User: A tryptophan sits on a helix of this nitroreductase, amid prolines and leucines. How does a 79-residue minibinder meet it?

Target sequence: MPEPSFDPSDWEEGLIADMRAHRGRPSQGPLAGHPLLLMFATGAKTGERRRSILTYSVDGDDYIVAGTASGSPVTPAWVANIRANPQVVLEVANETIDATATIVDEGERPSLWDRHVEQLPWFADYPAQITDRVIPLVRLTRRGS

Starting binder: QEESKEYRKLNLFSFFDLAAQVAQENPELLREAAKKGDYKPFVDLFRDKAKANGYKVSGSDEELEKIFEKFFKAFFRIQ

Co-folded model of the target and the binder:
């Protein structure tokens, strides 16, 4: 099968299937063992459901995600989506939960970033790579049961 | 006298897994590619990495650039 026919969306579906089979931690590939969640948000421009695969850390009962986009100079679109509508649905560790996404304020951000890096050491280098934008840090809080 | 070297073909998963590995090893190169919209330097490095691992890559540069631009927009959001 020639490379030009390869579709990244098929790779992404394979990753999601692997996540679901292994409580959010893929069993193979470059993200093996990484704690991943699915976040379903409302598109800020279209109103359509948008799915993101994100690496997370845990802070108490909350999940923490960062708008690092692997060092991209462009803030990922999901940040704008959750700003416009903070109500999201998460699929995390084989649970589906309704959650509220809150961008962490400057007072809390430094200590929360340090705890994020403690759990995800490879995130430590992003501030040096991303020098022309603020990296958003987002707290995902369960909304009632 | 020439040594015949048999290279394997990448499948969908090994292709994108290798691309992600190259990106993780070369974050500055990938950041520049995304900023400039020019993935040719990444394609070159990917071909070198694939060959070093015993794979052949048959797509054109233009085809691979398009695939990688699409892939890294999706993959970049994960981390």
């Amino acid at each position: 099968m020639p490379e030009p026919s390869f579709d990244p969306s098929d790779w992404e579906e394979g990753l999601i299937a692997d996540m679901r089979a292994h409580r959010g931690r893929p069993s193979q590939g470059p993200l093996a063992g990484h704690p991943l969640l699915l976040m379903f948000a409302t598109g800020a421009k279209t109103g359509e459901r948008r799915r993101s695969i994100l690496t997370y850390s845990v802070d108490g009962d909350d999940y923490i995600v960062a708008g690092t986009a692997s060092g991209s100079p462009v803030t990922p679109a999901w940040v704008a989506n959750i700003r416009a509508n903070p109500q999201v649905v998460l699929e995390v560790a084989n649970e589906t939960i309704d959650a509220t996404a809150t961008i962490v304020d400057e007072g809390e951000r430094p200590s929360l970033w340090d705890r994020h890096v403690e759990q995800l050491p490879w995130f430590a280098d992003y501030p040096a790579q991303i020098t022309d934008r603020v990296i958003p840090l987002v707290r995902l809080t369960r909304r009632g049961s | 006298q020439e040594e015949s070297k048999e290279y394997r073909k990448l499948n969908l998963f090994s292709f994108f897994d290798l691309a992600a590995q190259v990106a993780q090893e070369n974050p500055e190169l990938l950041r520049e590619a995304a900023k400039k919209g020019d993935y040719k330097p990444f394609v070159d490095l990917f071909r070198d990495k694939a060959k070093a691992n015993g794979y052949k890559v048959s797509g054109s540069d233009e085809e691979l650039e398009k695939i990688f631009e699409k892939f890294f927009k999706a993959f970049f959001r994960i981390q």

Advisor: The target's Trp11 is surrounded by binder Phe13 and Phe16 from helix 1 and Phe71 and Phe75 from helix 4. The binder's tail reaches the target strand carrying Ile53 and Thr55. Every structure and binding outcome here is computed, and none is measured. Each mutant is compared with the template, the best design so far.

User: What does Phe16Met + Lys70Arg do to the binder?

Advisor: Predicted binding is improved, and this mutant becomes the template. The binder shifts: residue 16 on helix 1 leaves the target's Phe6 to Trp11 stretch for Leu15 and Pro30, while residue 70 on helix 4 loses its salt bridge to target Asp7. Flexible methionine may allow better seating, but neither mutation is tested alone.

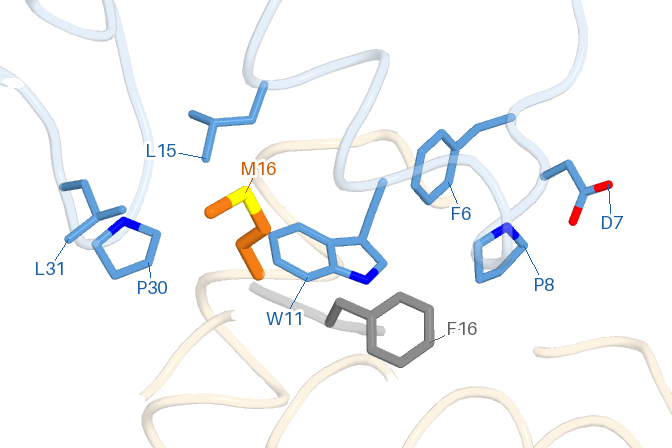
Phe16Met near target Phe6, Trp11, Leu15 and Pro30, with the old side chain gray, the new one orange and target residues blue. In every panel, a dashed line is a polar contact in that particular model; the text follows the consensus of the predictions, so the two can differ.

User: And Ile78Met, at the end of helix 4?

Advisor: It improves predicted binding and is carried forward. The side chain trades target Leu31 and Leu54 for Trp11 and Leu15, keeping Ile53 and the backbone hydrogen bonds to Thr55. A longer, unbranched chain probably reaches farther into this hydrophobic patch.

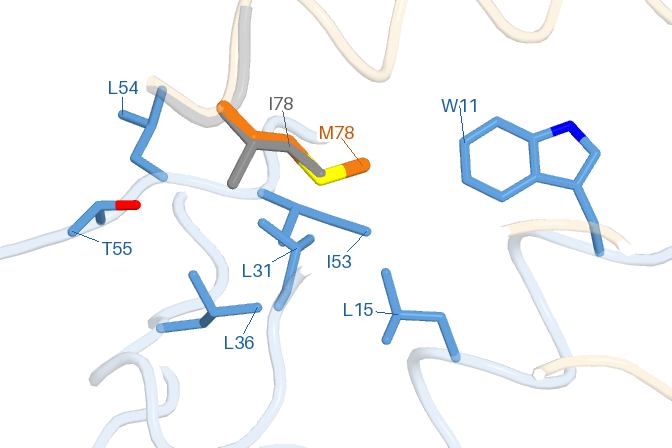
Ile78Met with target Trp11, Leu15, Ile53 and Thr55.

User: What about Leu12Met on helix 1?

Advisor: Predicted binding is sharply reduced. Leucine touches target Phe6, Trp11 and Gly14, whereas methionine keeps only Trp11. Shape seems to matter here beyond hydrophobicity.

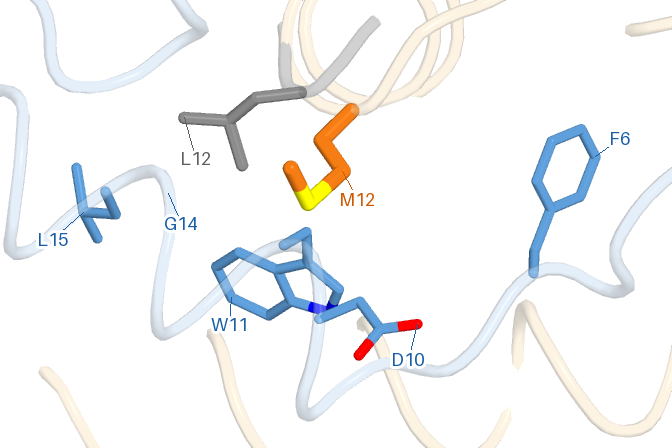
Leu12Met with target Phe6, Trp11 and Gly14.

User: Leu12Phe + Met78Ile?

Advisor: Predicted binding is greatly reduced, with no reliable placement of the binder. Isoleucine at 78 works in earlier templates, so suspicion falls on the bulky ring at 12, though its effect is not isolated.

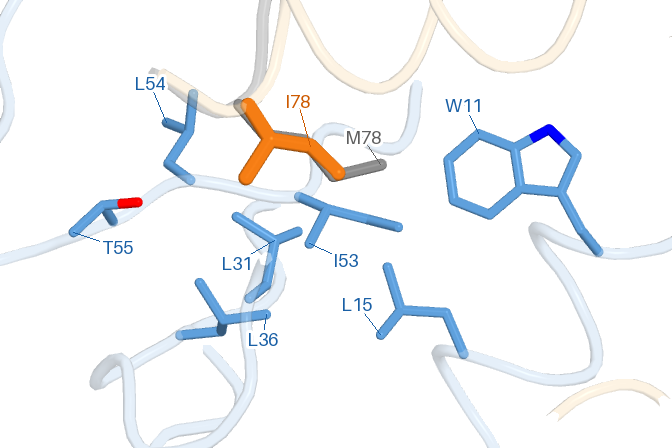
Met78Ile with target Trp11, Leu15, Leu31 and Ile53.

User: How does Asp17Trp fare, also on helix 1?

Advisor: It reduces predicted binding steeply. The ring keeps target Gly29 and adds Pro30, but binder Phe75 loses Pro30 and binder Phe76 loses a backbone hydrogen bond to target Ser70. The added bulk may displace helix 4.

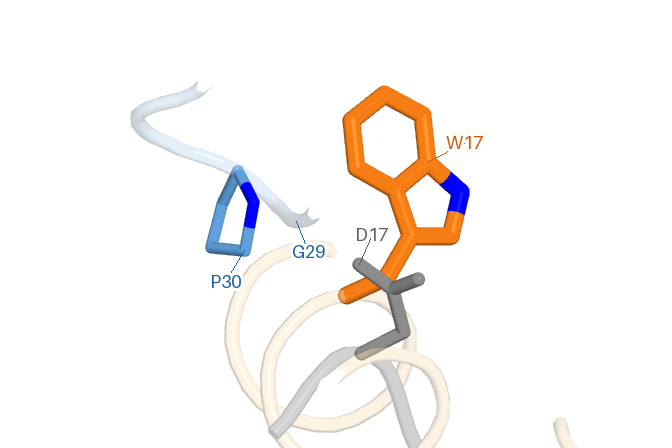
Asp17Trp with target Gly29 and Pro30.

User: Suppose the mutation is Met78Asp.

Advisor: Predicted binding is heavily reduced, and the binder's position becomes uncertain. A short, charged side chain is probably a poor match for the target's nonpolar Trp11, Leu15 and Ile53.

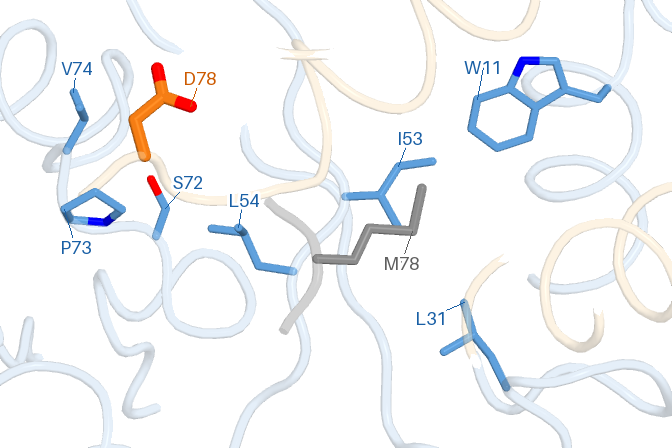
Met78Asp overlaid on the template's pose, with target Trp11, Leu31 and Ile53.

User: Leu10Ile + Gln79Ile?

Advisor: Together they greatly reduce predicted binding. Ile10, in a loop, gains a firmer contact with target Phe6. The terminal Ile79 retains backbone hydrogen bonds to target Thr68 and Tyr126 but loses those to Ser70 and Trp122. Losing glutamine's amide is a plausible, unseparated cause.

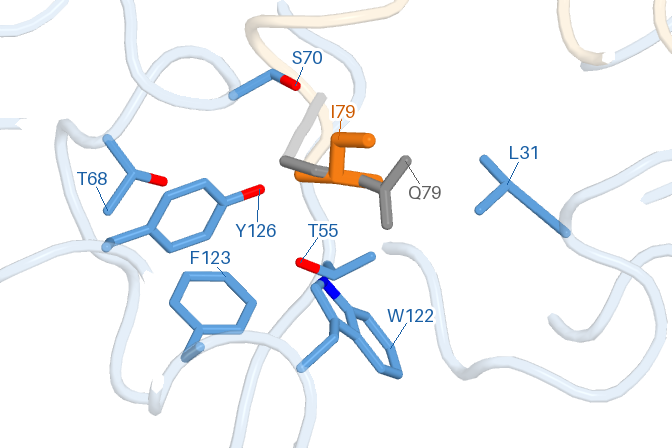
Gln79Ile with target Thr68, Ser70, Trp122 and Tyr126.

User: What happens with Phe13Gln + Phe71Trp?

Advisor: Predicted binding is much reduced, with no dependable model of the complex. One mutation removes a ring lying against target Asp18, Gln28 and Gly29, and the other enlarges a ring beside target Trp11. Either could be responsible.

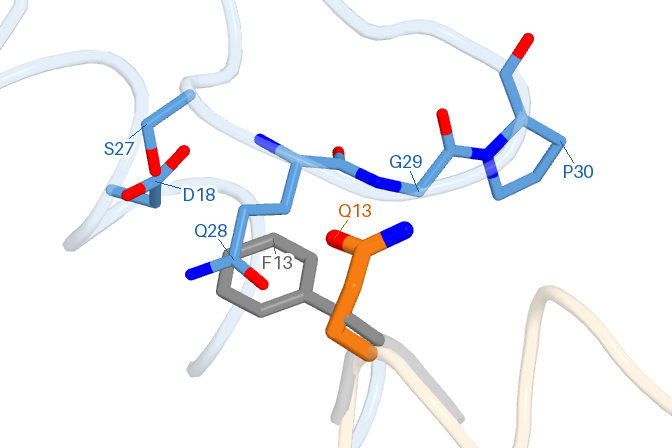
Phe13Gln overlaid on the template's pose, with target Asp18, Gln28 and Gly29.

User: And Met78Asn?

Advisor: Here predicted binding is severely reduced, and no trustworthy pose emerges. Asparagine is neutral, so aspartate's charge is unlikely to be the whole problem. Both lack methionine's hydrophobic reach.

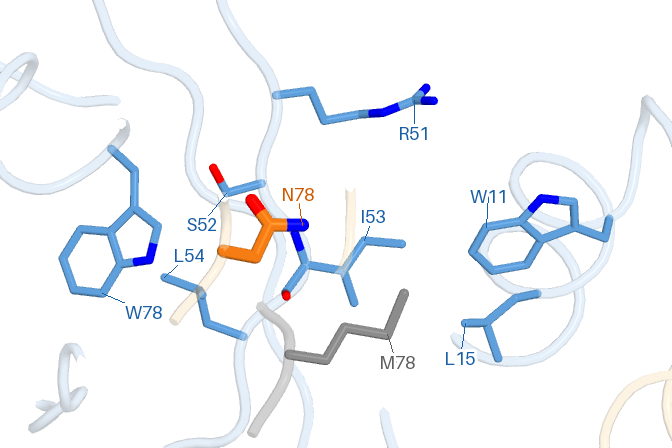
Met78Asn overlaid on the template's pose, with target Trp11, Leu15 and Ile53.

User: Phe75His, on helix 4?

Advisor: Predicted binding is drastically reduced, and the binder cannot be placed with confidence. Phenylalanine rests against target Pro30 and Leu31, a nonpolar surface that probably suits a smaller, polar ring badly.

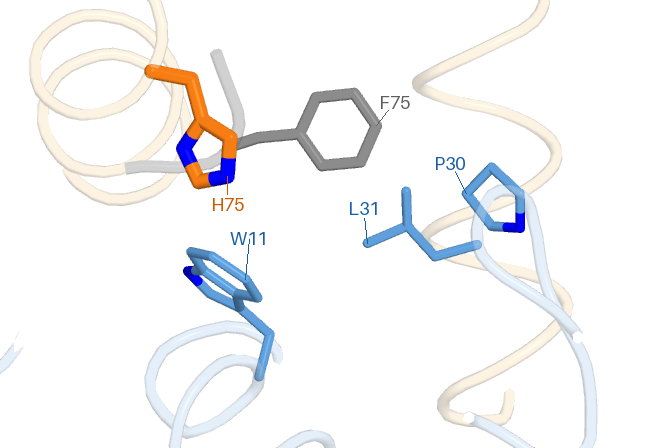
Phe75His overlaid on the template's pose, with target Trp11, Pro30 and Leu31.

User: What does Phe13Trp do?

Advisor: Predicted binding is improved, giving a new template. The larger ring keeps target Asp18, Gln28 and Gly29 and adds Leu15, while binder Met78 picks up target Leu31. The extra packing apparently outweighs the backbone hydrogen bonds lost to target Thr55, Thr68 and Ser70.

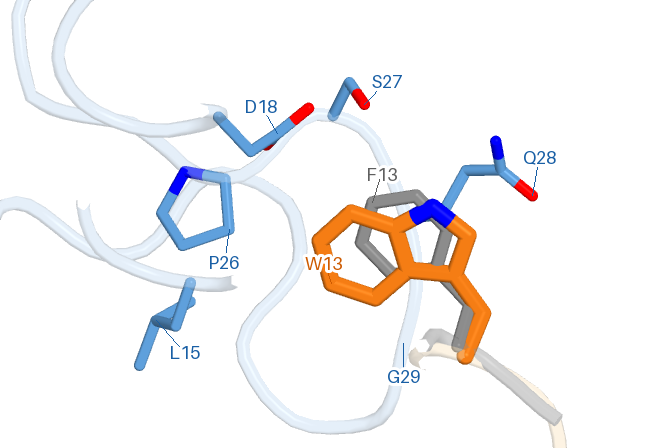
Phe13Trp with target Leu15, Asp18, Gln28 and Gly29.

User: Arg77Gln + Met78Tyr, side by side on helix 4?

Advisor: This pair reduces predicted binding. Residue 77 leaves target Leu54 and Pro76 and only grazes the loop around Ala69. Tyr78 moves out of methionine's hydrophobic patch toward target Ser52, Leu54 and Trp78, losing the Thr55 hydrogen bond. The ring may not fit there, though either mutation could contribute.

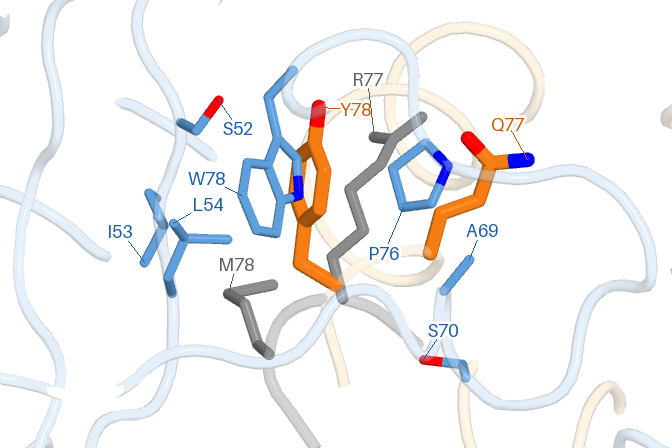
Arg77Gln + Met78Tyr with target Ser52, Leu54, Pro76 and Trp78.

User: How about Leu12Ala + Arg77His?

Advisor: Predicted binding is strongly reduced. His77 gains hydrogen bonds to target Thr55 and Thr68, while Ala12 loses target Gly14. The smaller residue at 12 may cost more than histidine adds, but the two are not separated.

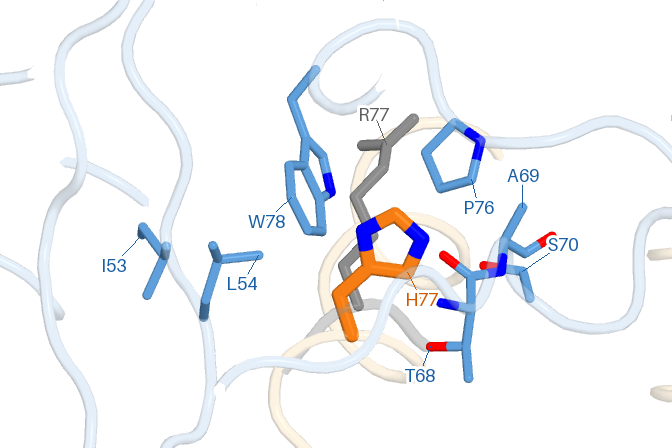
Arg77His with target Thr68, Pro76 and Trp78.

User: Ala20Met + Phe71Val?

Advisor: These reduce predicted binding by a wide margin. The binder shifts, with Met20 on helix 1 still at target Pro30 but Val71 touching Pro8 instead of Trp11. Losing the ring beside that tryptophan is a likely, though unproven, reason.

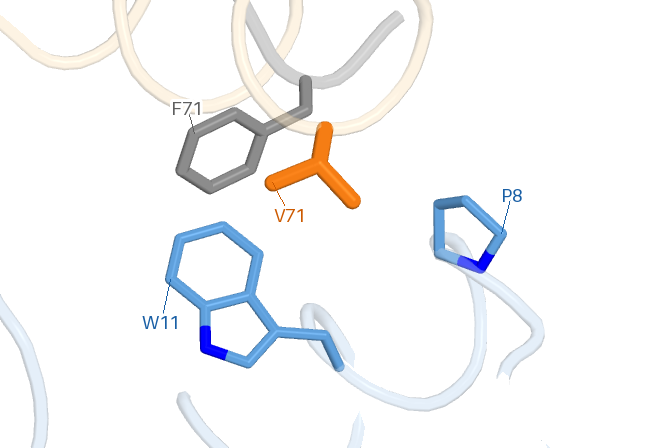
Phe71Val with target Pro8 and Trp11.

User: And Phe15Leu, on helix 1?

Advisor: Predicted binding is sharply reduced. The phenylalanine spans target Phe6, Pro8 and Trp11, while leucine reaches only Phe6 and the binder shifts. A broad ring seems necessary to bridge them.

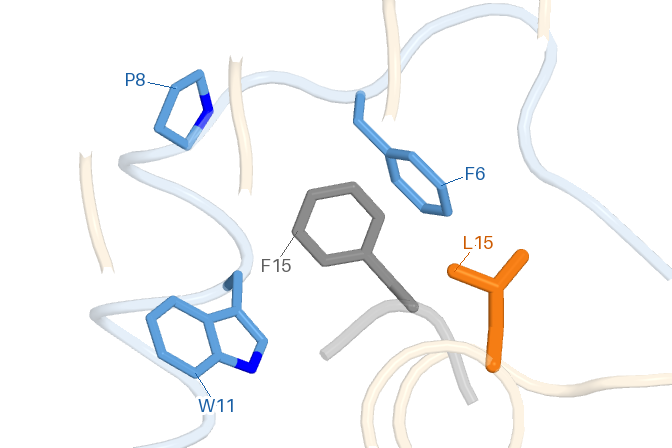
Phe15Leu with target Phe6, Pro8 and Trp11.

User: What about Ala34His + Arg77Glu?

Advisor: With these, predicted binding is improved, and both are kept. His34 on helix 2 makes no consistent target contact, and Glu77 keeps target Pro76 but loses Leu54. Elsewhere, binder Met16 gains target Trp11, and binder Phe76 regains backbone hydrogen bonding to target Ser70. The mutated residues' own contacts do not explain the gain.

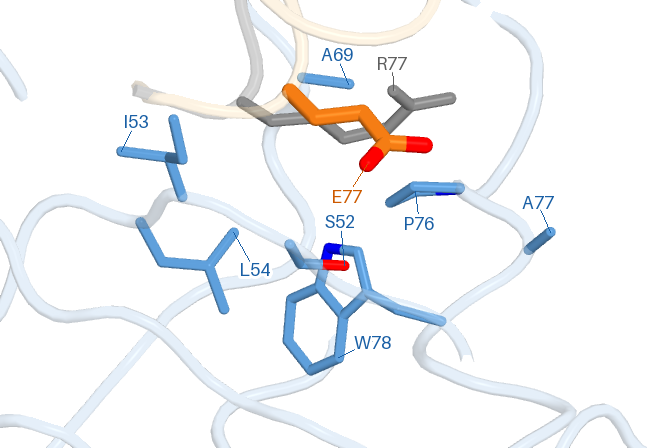
Arg77Glu with target Leu54, Pro76 and Trp78.

User: Which design is best overall?

Advisor: The one carrying Phe13Trp + Phe16Met + Ala34His + Lys70Arg + Arg77Glu + Ile78Met. Its predicted binding is greatly improved over the start, and its interface is modelled with confidence.

Final binder: QEESKEYRKLNLWSFMDLAAQVAQENPELLREAHKKGDYKPFVDLFRDKAKANGYKVSGSDEELEKIFERFFKAFFEMQ

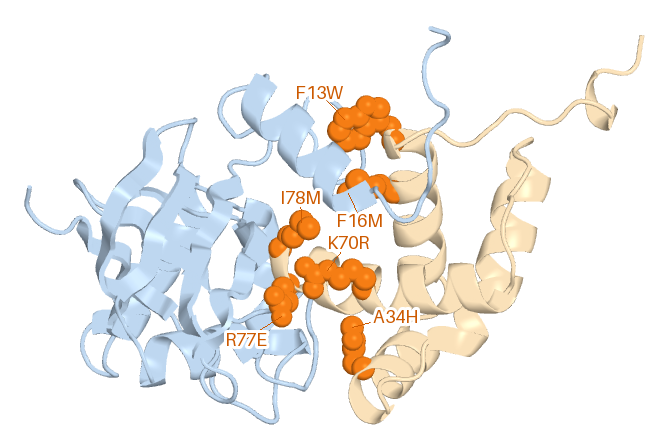
The final complex, with the target pale blue, the binder pale orange and side chains that differ from the start as orange spheres.

User: So what does this target want from a binder?

Advisor: The predictions favor a closely fitted hydrophobic shell around target Trp11, built from binder Leu12, Phe15, Met16, Phe71 and Met78. They favor a large aromatic at binder position 13, reaching target Leu15, and phenylalanine at 75 against target Pro30 and Leu31.

Polar contacts complete the modelled interface. The binder's tail backbone hydrogen-bonds to target Thr55, Thr68, Ser70 and Tyr126, binder Gln79 bonds to target Trp122, and binder Arg70 forms a salt bridge with target Glu12.

The predictions argue against short polar residues at binder position 78, histidine at 75, leucine at 15, tryptophan at 17 and replacing Leu12. Changing Phe71 or Gln79 also looks risky, though that evidence comes only from paired mutations.